Biochemist: The target is a bacterial VOC domain-containing protein: MVKTIQYRFHHIGIPTTVKREGERYSSTFKMYTSGGEESPYRIQYHRFEEDCPLHPLIKTKTHVAFQVDDLQAAIAGQEIILGPYEPFNGFKVAMIIDSDSPIELIETTLSEEEIWYKHHNNSVIYPEDGLT

The starting binder is an antibody Fv: VH: EVQLVQSGAEVKKPGSSVKVSCKASGGSFRGSVISWVRQAPGQGLEWMGGISILFGQINYAQKFQGRVTITADESTSTAYMELSSLRSEDTAVYYCARSIVAEWEMDIWGQGTLVTVSS VL: NFMLTQPHSVSESPGKTVTISCTRSSGNIGNYYVYWYQQRPGSAPTTVIYRNDKRPSGVPDRFSGSIDSSSNSASLTISGLKTEDEADYYCQSFDYKRKEGVFGGGTKLTVL

A model of the two together, with the target as the first chain:
């Protein structure tokens, strides 16, 4: 029996140099993120500080993110440029390259409310969330 | 200020193991990647492996897979590299180096630890 | 898998400009970061260029880094050469498929 990985659209992340209203800073990655929750299209914008240490393709190219049921299976044999890691509990992420395009792969048990609208214990991206 | 201080020089016999420590001070240890690089006498730099504390990831160069073990202790802000089954070709200066993301850059270097393998 | 190739040695007179090349054997160099390290005899390496073209605090602005996609190479350029610049220089990138760091063979800079 052949196991087929299902890729479910999650969001698009677009690099920007323009400061956007409502952006949130990640001290871990030295970047700002905005959008997503204000749009039914799930488009996020990322503004990177000069000292952002992320891979060049992450900082310059639009990426598409997919949810998968098994992250380890989805990244097997791929060129992994970030992670795998758990930005916050219950949300596992990796970024890969497919033909010079960055792809984000997500495995999560969290609901949409838990992902977008709650503070998260042990947040890697937003360390301050663990204080409340 | 960020500093990396390594354990002192060691003389080892072939077939034994060596464990080198690298204590970090200043900056966030949890946000660090600690890499290990060696340099045999008169030779270039050779990457051995590294550990990303934040991501919980450990990578080893293929050449050293099975002989090298890299660990970290957050309570003491110390990383360790252990090399087993030592041979005379393992005589080198061993460096630790720090970066802040799994890009495996090296912005701060330790002072080096000479390991001599001789009978 | 890729290799980084550097010239074995370069030399130039004080006050002049030297360029040390670092050629990537496969994959587009523009998709990855290149790092440069200086090592004086008997000393630990120090970082002189990170993320292609950035200088750490304390590194003189006569050190610069660049990428040339057409030759698939990186360059370290040192202008206004001083005798204290005499050292070995290494380039480095990360191989994301093998998950390991890759150093160039090193370049010995002699300042005559």
């Amino acid at each position: 029996m052949v196991k087929t990985i299902q890729y479910r659209f999650h969001h698009i992340g677009i690099p920007t140099t323009v400061k956007r209203e409502g952006e949130r800073y990640s001290s871990t990655f030295k970047m700002y993120t905005s959008g997503g929750e204000e749009s039914p299209y799930r488009i996020q914008y990322h503004r990177f500080e000069e000292d952002c240490p992320l891979h060049p393709l992450i900082k310059t190219k639009t990426h598409v993110a997919f949810q998968v049921d098994d992250l380890q299976a989805a990244i097997a044999g791929q060129e992994i440029i970030l992670g795998p890691y758990e930005p916050f509990n219950g949300f596992k992420v990796a970024m890969i390259i497919d033909s010079d395009s960055p792809i984000e792969l997500i495995e999560t048990t969290l609901s949409e409310e838990e992902i977008w609208y709650k503070h998260h214990n042990n947040s890697v991206i937003y360390p301050e969330d663990g204080l409340t | 200020e960020v500093q990396l201080v390594q354990s002192g020089a060691e003389v080892k016999k072939p077939g034994s193991s060596v464990k080198v420590s690298c204590k970090a001070s200043g900056g966030s240890f949890r946000g660090s990647v600690i890499s290990w690089v060696r340099q045999a006498p008169g030779q270039g730099l050779e990457w051995m492996g590294g550990i990303s504390i934040l991501f919980g990831q450990i990578n080893y160069a293929q050449k050293f897979q099975g002989r090298v073990t890299i660990t970290a202790d957050e309570s003491t802000s110390t990383a360790y590299m252990e090399l087993s089954s030592l041979r005379s070709e393992d005589t080198a200066v061993y460096y630790c180096a720090r970066s802040i993301v799994a890009e495996w850059e090296m912005d701060i270097w330790g002072q080096g630890t000479l390991v001599t393998v001789s009978s | 898998n890729f290799m980084l190739t550097q010239p074995h040695s370069v030399s130039e007179s004080p006050g002049k400009t030297v360029t040390i090349s670092c050629t990537r054997s496969s994959g587009n160099i523009g998709n990855y970061y290149v790092y440069w390290y200086q090592q004086r005899p008997g000393s630990a390496p120090t970082t002189v260029i990170y993320r292609n073209d950035k200088r750490p605090s304390g590194v003189p602005d006569r050190f610069s880094g660049s990428i040339d996609s057409s030759s698939n190479s990186a360059s370290l350029t040192i202008s206004g050469l001083k005798t204290e610049d005499e050292a070995d220089y290494y380039c480095q990138s990360f191989d994301y498929k093998r998950k390991e760091g890759v150093f160039g063979g090193g370049t010995k800079l002699t300042v005559l």

Where do they meet?

Structural biologist: Mostly on target loops. Target residues 50–59 offer acidic side chains, prolines and a histidine, while 79–85 offer hydrophobic side chains and accessible backbone. Numbering runs sequentially along each chain, VH and VL included. All structures and binding outcomes here are computed rather than measured.

Biochemist: What happens with VH S28T, G31T and V101T plus VL G101S?

Structural biologist: Predicted binding is greatly reduced. Of these positions, only VH V101 in CDR-H3 has a steady contact at the start, against target P53. Threonine may put an unwelcome hydroxyl beside that ring, but the variant cannot be placed reliably, and no substitution can be singled out.

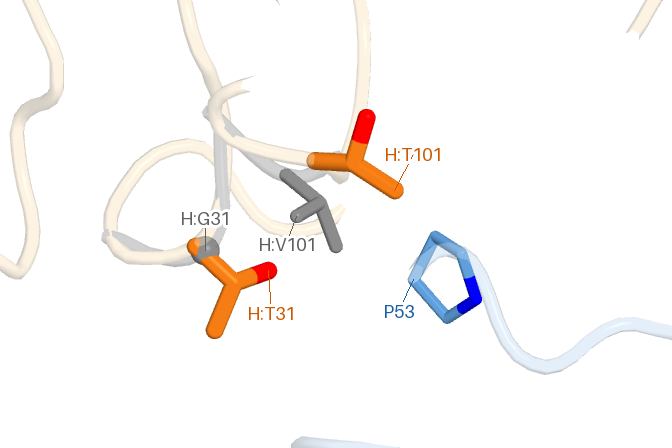
VH V101T and G31T are overlaid on the earlier pose with target P53, showing old side chains in gray, new ones in orange and the target in blue. Each close-up shows one of several predicted models, with close polar atoms joined by dashes; the discussion ignores those that don't recur across predictions.

Biochemist: How about VL Y32N, Y33F, K54F and Y96N?

Structural biologist: This is expected to be a much weaker binder. Originally, VL Y32 hydrogen-bonds to target E79, VL Y33 to target K59 and the L54 backbone, and VL K54 pairs with target E50. VL Y96 lies against target H55 and E79–I81. The new arrangement is uncertain, but removing those hydroxyls, the charge and much aromatic surface together probably costs too much.

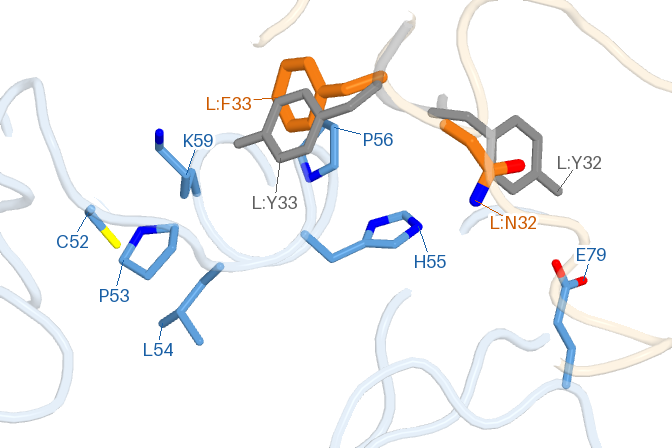
VL Y33F and Y32N are overlaid on the earlier pose, with target C52–P56, K59 and E79.

Biochemist: And VH L54R alone?

Structural biologist: It is computed to be unfavorable. This CDR-H2 leucine rests on target V124. The arginine variant has no dependable placement, though a charged group plausibly suits that hydrophobic spot poorly.

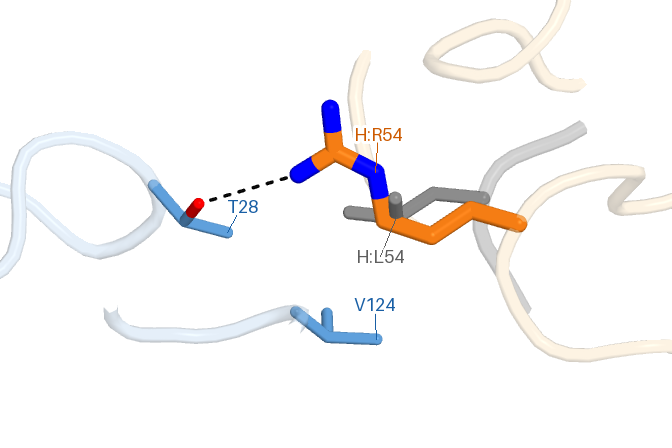
VH L54R is shown with target T28 and V124.

Biochemist: What of VH F55V with VL Y50T, R51Y and K99H?

Structural biologist: Predicted binding falls sharply. At the start, VH F55 nestles among target F29, L82, G83 and Y85, while VL R51 bonds to the target D51 backbone and leans on P53. Framework VL Y50 only grazes target D51, as VL K99 does target I80. Lost packing or hydrogen bonding could be responsible, but the variant's geometry is unresolved.

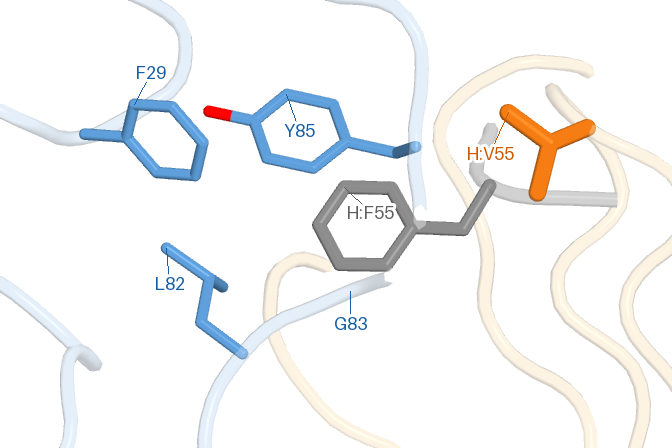
VH F55V is overlaid on the earlier pose, with target F29, L82, G83 and Y85.

Biochemist: And VH F55Y and I100L with VL Y32I and Y96L?

Structural biologist: That combination is computed to be strongly unfavorable, so the start remains the running best. VH I100 only brushes target K30 and P53. The other substitutions add a hydroxyl at the hydrophobic VH F55 site, remove VL Y32's means of bonding to target E79, and take away VL Y96's ring. Without a trustworthy model of the complex, any could contribute.

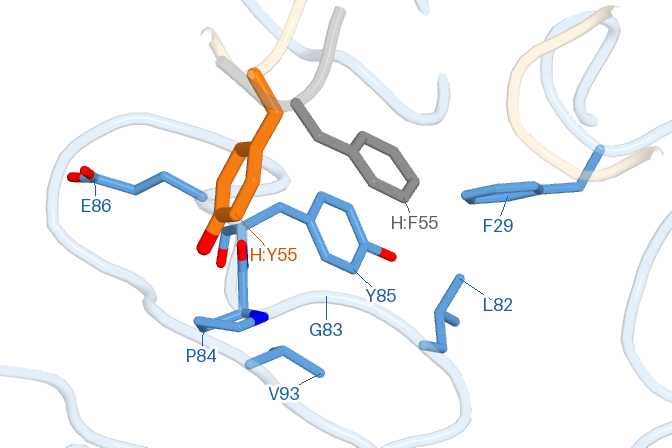
VH F55Y is overlaid on the earlier pose, with target residues including F29, L82 and Y85.

Biochemist: What does VL K99Q do?

Structural biologist: Predicted binding is greatly improved, making this the running best. Where lysine skimmed target I80, the CDR-L3 glutamine hydrogen-bonds to its backbone, and VL Y96 gains a backbone-to-backbone bond there too. A neutral amide can both donate and accept hydrogen bonds, which may help seat the loop. That apparently outweighs VL Y33 losing its contacts with target L54, and VL R51 leaving target P53 and sitting near the like-charged target K59.

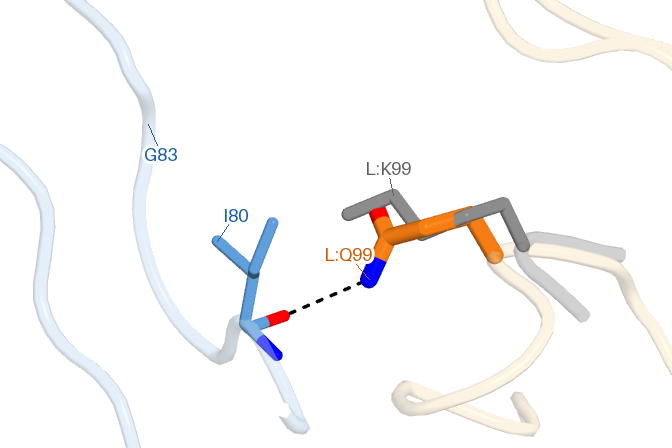
VL K99Q is shown with target I80 and G83.

Biochemist: On that background, what about VH F55L?

Structural biologist: Predicted binding is essentially unchanged, and phenylalanine stays. Leucine keeps the contact with target Y85 but gives up target F29, L82 and G83, suggesting that the full ring is dispensable.

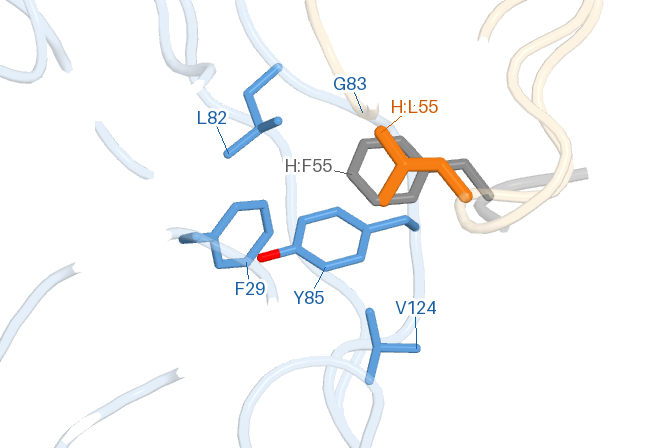
VH F55L is shown with target F29, L82, G83 and Y85.

Biochemist: And VH I100Q?

Structural biologist: This is expected to be a stronger binder and becomes the running best. Glutamine preserves the packing that isoleucine now has against target P53 and adds hydrogen bonds to target K30 and D51, so it seems suited to this polar edge. VL R51 also gains a salt bridge to target D51, while VH V101 comes off target P53.

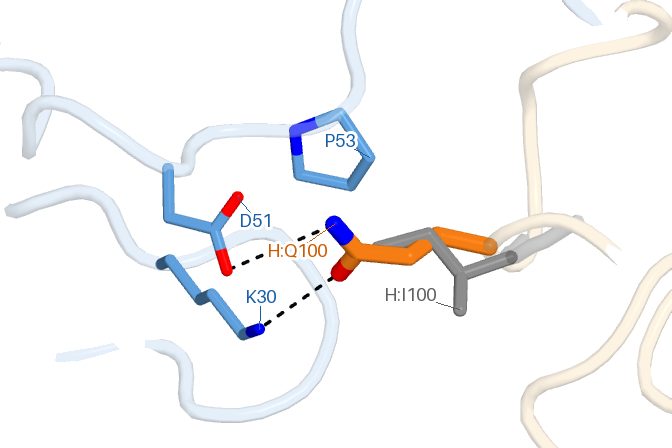
VH I100Q is shown with target K30, D51 and P53.

Biochemist: What about VH S52D, E103D, E105G and D107E together?

Structural biologist: They are computed to be favorable, and all are carried forward. The shorter VH D103 only grazes target P53, where glutamate packed, and the other positions make no steady contact before or after. The benefit may be indirect: VH V101 meets target T28, VL Y33 regains target L54, and VL R51 is no longer close to target K59, although VL Y32 loses packing against target E79. No single substitution can take the credit.

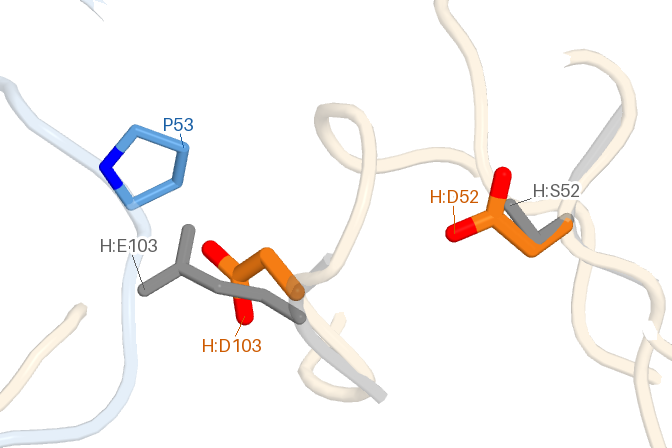
VH E103D and S52D are shown with target P53.

Biochemist: What if isoleucine returns, with VH Q100I?

Structural biologist: Predicted binding stays about level, so glutamine remains. The hydrogen bonds to target K30 and D51 disappear, while contact with target P53 persists. The contacts don't explain why glutamine's earlier advantage is absent on this background.

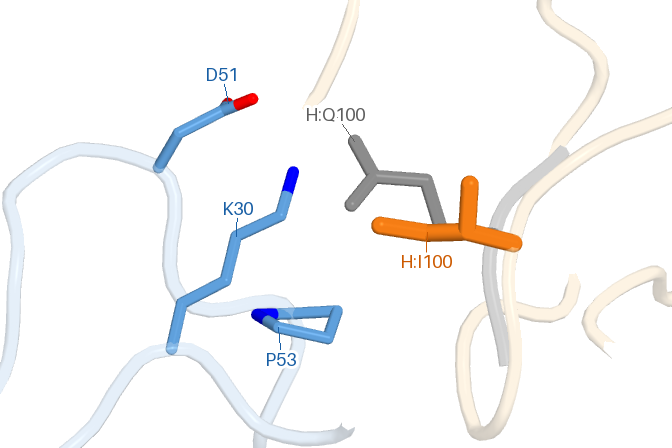
VH Q100I is shown with target K30, D51 and P53.

Biochemist: And VH Q100N?

Structural biologist: It is computed to be roughly neutral. The shorter amide also drops those hydrogen bonds and still rests on target P53, the contact shared by isoleucine, glutamine and asparagine.

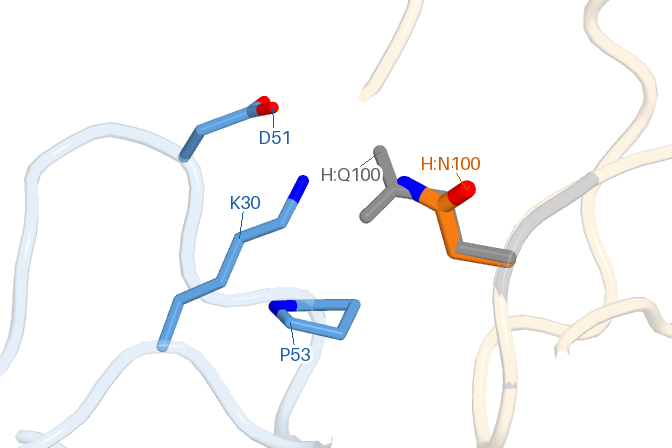
VH Q100N is shown with target K30, D51 and P53.

Biochemist: How does VL Y32S fare in CDR-L1?

Structural biologist: Predicted binding is about the same. Tyrosine lies against target H55 and bonds to target E79, whereas serine merely brushes target P56. VL Y96 also loses its backbone bond to target I80. Neighboring VL Y33 picks up target H55, which may compensate.

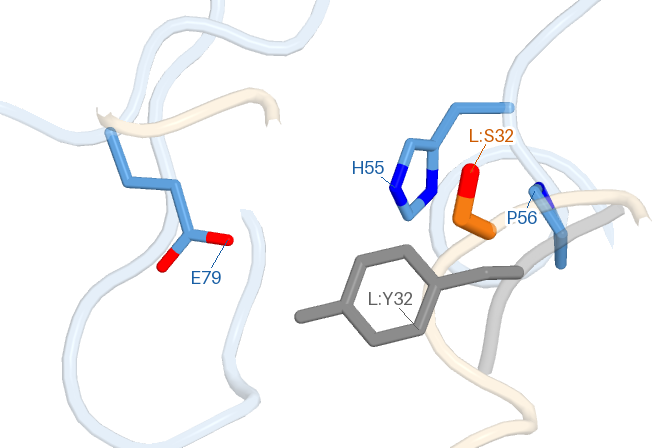
VL Y32S is shown with target H55, P56 and E79.

Biochemist: And VL F94Y in CDR-L3?

Structural biologist: No real change in binding is predicted. Neither ring steadily touches the target, so the added hydroxyl has no evident partner there.

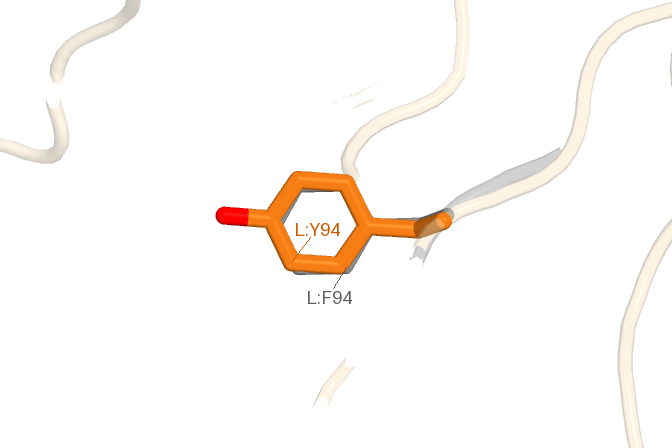
VL F94Y is shown with no target residue close enough to draw.

Biochemist: What about VH D52L in CDR-H2?

Structural biologist: It is expected to bind about equally well. Neither side chain engages the target steadily, though VL K54 loses its packing against target E50. The aspartate therefore seems unnecessary for keeping the earlier group's gain.

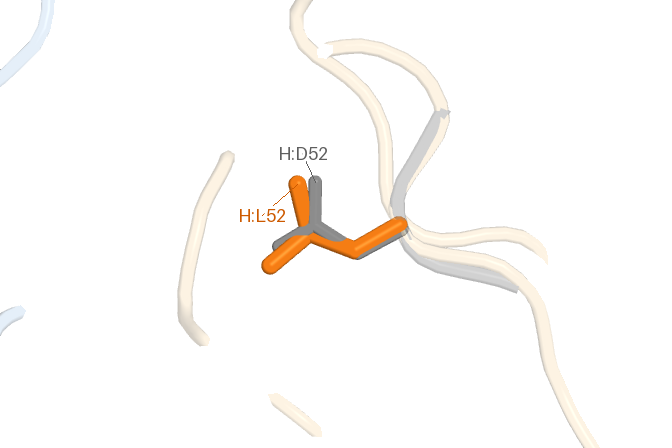
VH D52L is shown with no target residue near enough to draw.

Biochemist: How does VH F55L behave on the current running best?

Structural biologist: Again, predicted binding is effectively unchanged. Leucine retains only target Y85 from phenylalanine's broader footprint, reinforcing the idea that a somewhat smaller hydrophobic group suffices.

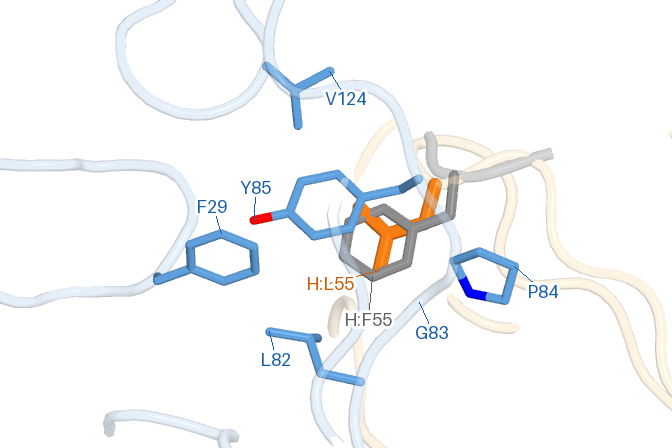
VH F55L is shown with target F29, L82–Y85 and V124.

Biochemist: And VH Q100R with VL Y32S, R51Y and Y96V?

Structural biologist: Predicted binding is reduced. VH R100 bonds to the target D51 backbone but brings positive charge near target K30 and leaves target P53. VL Y51 lies against target D51 and P53 without arginine's salt bridge or hydrogen bond. VL V96 keeps its backbone bond but sheds packing on target H55 and I80, while VL S32 only skims target H55 and P56. VL N31 and Y33 also lose packing on target L57 and L54, respectively. Since VL Y32S alone is tolerated, the other substitutions or their combination are likelier causes.

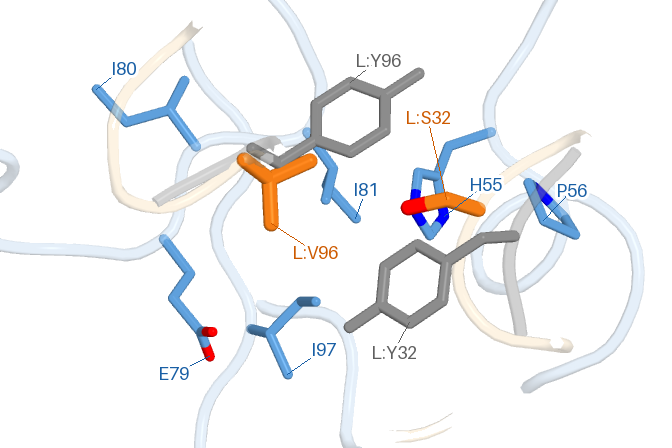
VL Y96V and Y32S are shown with target H55, P56 and E79–I81.

Biochemist: What does VL K97N do?

Structural biologist: The substitution is computed to be about neutral. Both side chains rest against target E79, suggesting that this CDR-L3 contact needs no positive charge. VL Y96 loses its backbone bond to target I80 without evident cost.

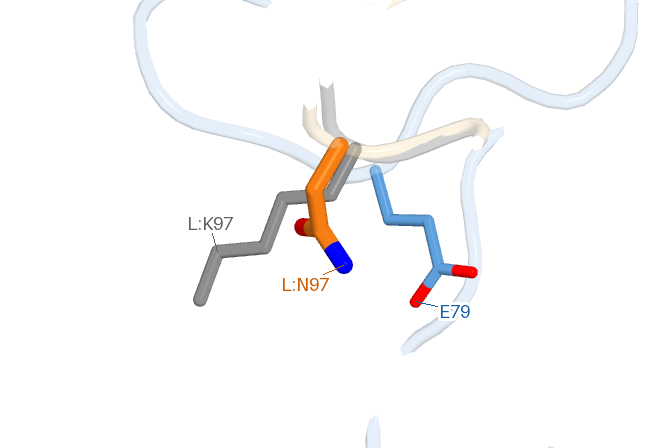
VL K97N is shown with target E79.

Biochemist: Which design is best overall?

Structural biologist: The one carrying VL K99Q with VH S52D, I100Q, E103D, E105G and D107E. Its interface is modelled with confidence, and it is expected to be a much stronger binder than the start: VH: EVQLVQSGAEVKKPGSSVKVSCKASGGSFRGSVISWVRQAPGQGLEWMGGIDILFGQINYAQKFQGRVTITADESTSTAYMELSSLRSEDTAVYYCARSQVADWGMEIWGQGTLVTVSS VL: NFMLTQPHSVSESPGKTVTISCTRSSGNIGNYYVYWYQQRPGSAPTTVIYRNDKRPSGVPDRFSGSIDSSSNSASLTISGLKTEDEADYYCQSFDYKRQEGVFGGGTKLTVL

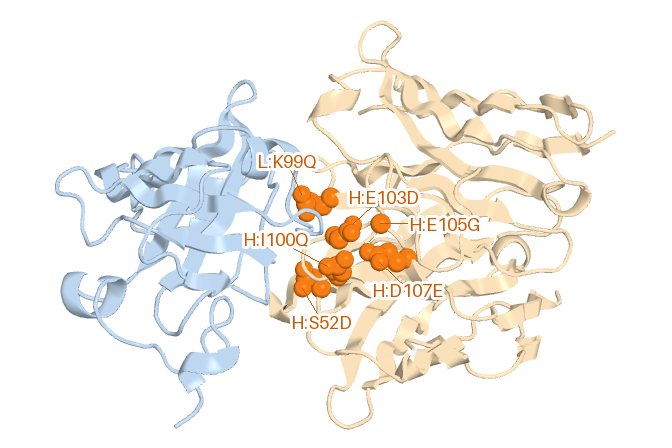
The whole final complex shows the target in pale blue and the binder in pale orange, with side chains that differ from the start as orange spheres.

Biochemist: So what does this target want from a binder?

Structural biologist: The predictions most clearly favor glutamine over lysine at VL 99, bonding to the target I80 backbone. They also favor hydrophobic contact from CDR-H2: leucine at VH 54 against target V124, and phenylalanine or leucine at VH 55 against target Y85. At VH 100, an uncharged side chain resting on target P53 serves, with glutamine's advantage depending on background.

The modelled interface also draws on tyrosines at VL 33 and 96, spanning target L54–P56 and E79–I81, and on positive VL R51 and K54 opposite target D51 and E50. Those positions change only in groups, so their individual importance is less certain. VH 52 and VL 32, 94 and 97 tolerate the single substitutions examined.

The predictions argue against arginine at VH 54, possibly against positive charge beside target K30, and against stripping several aromatic or charge-paired contacts at once.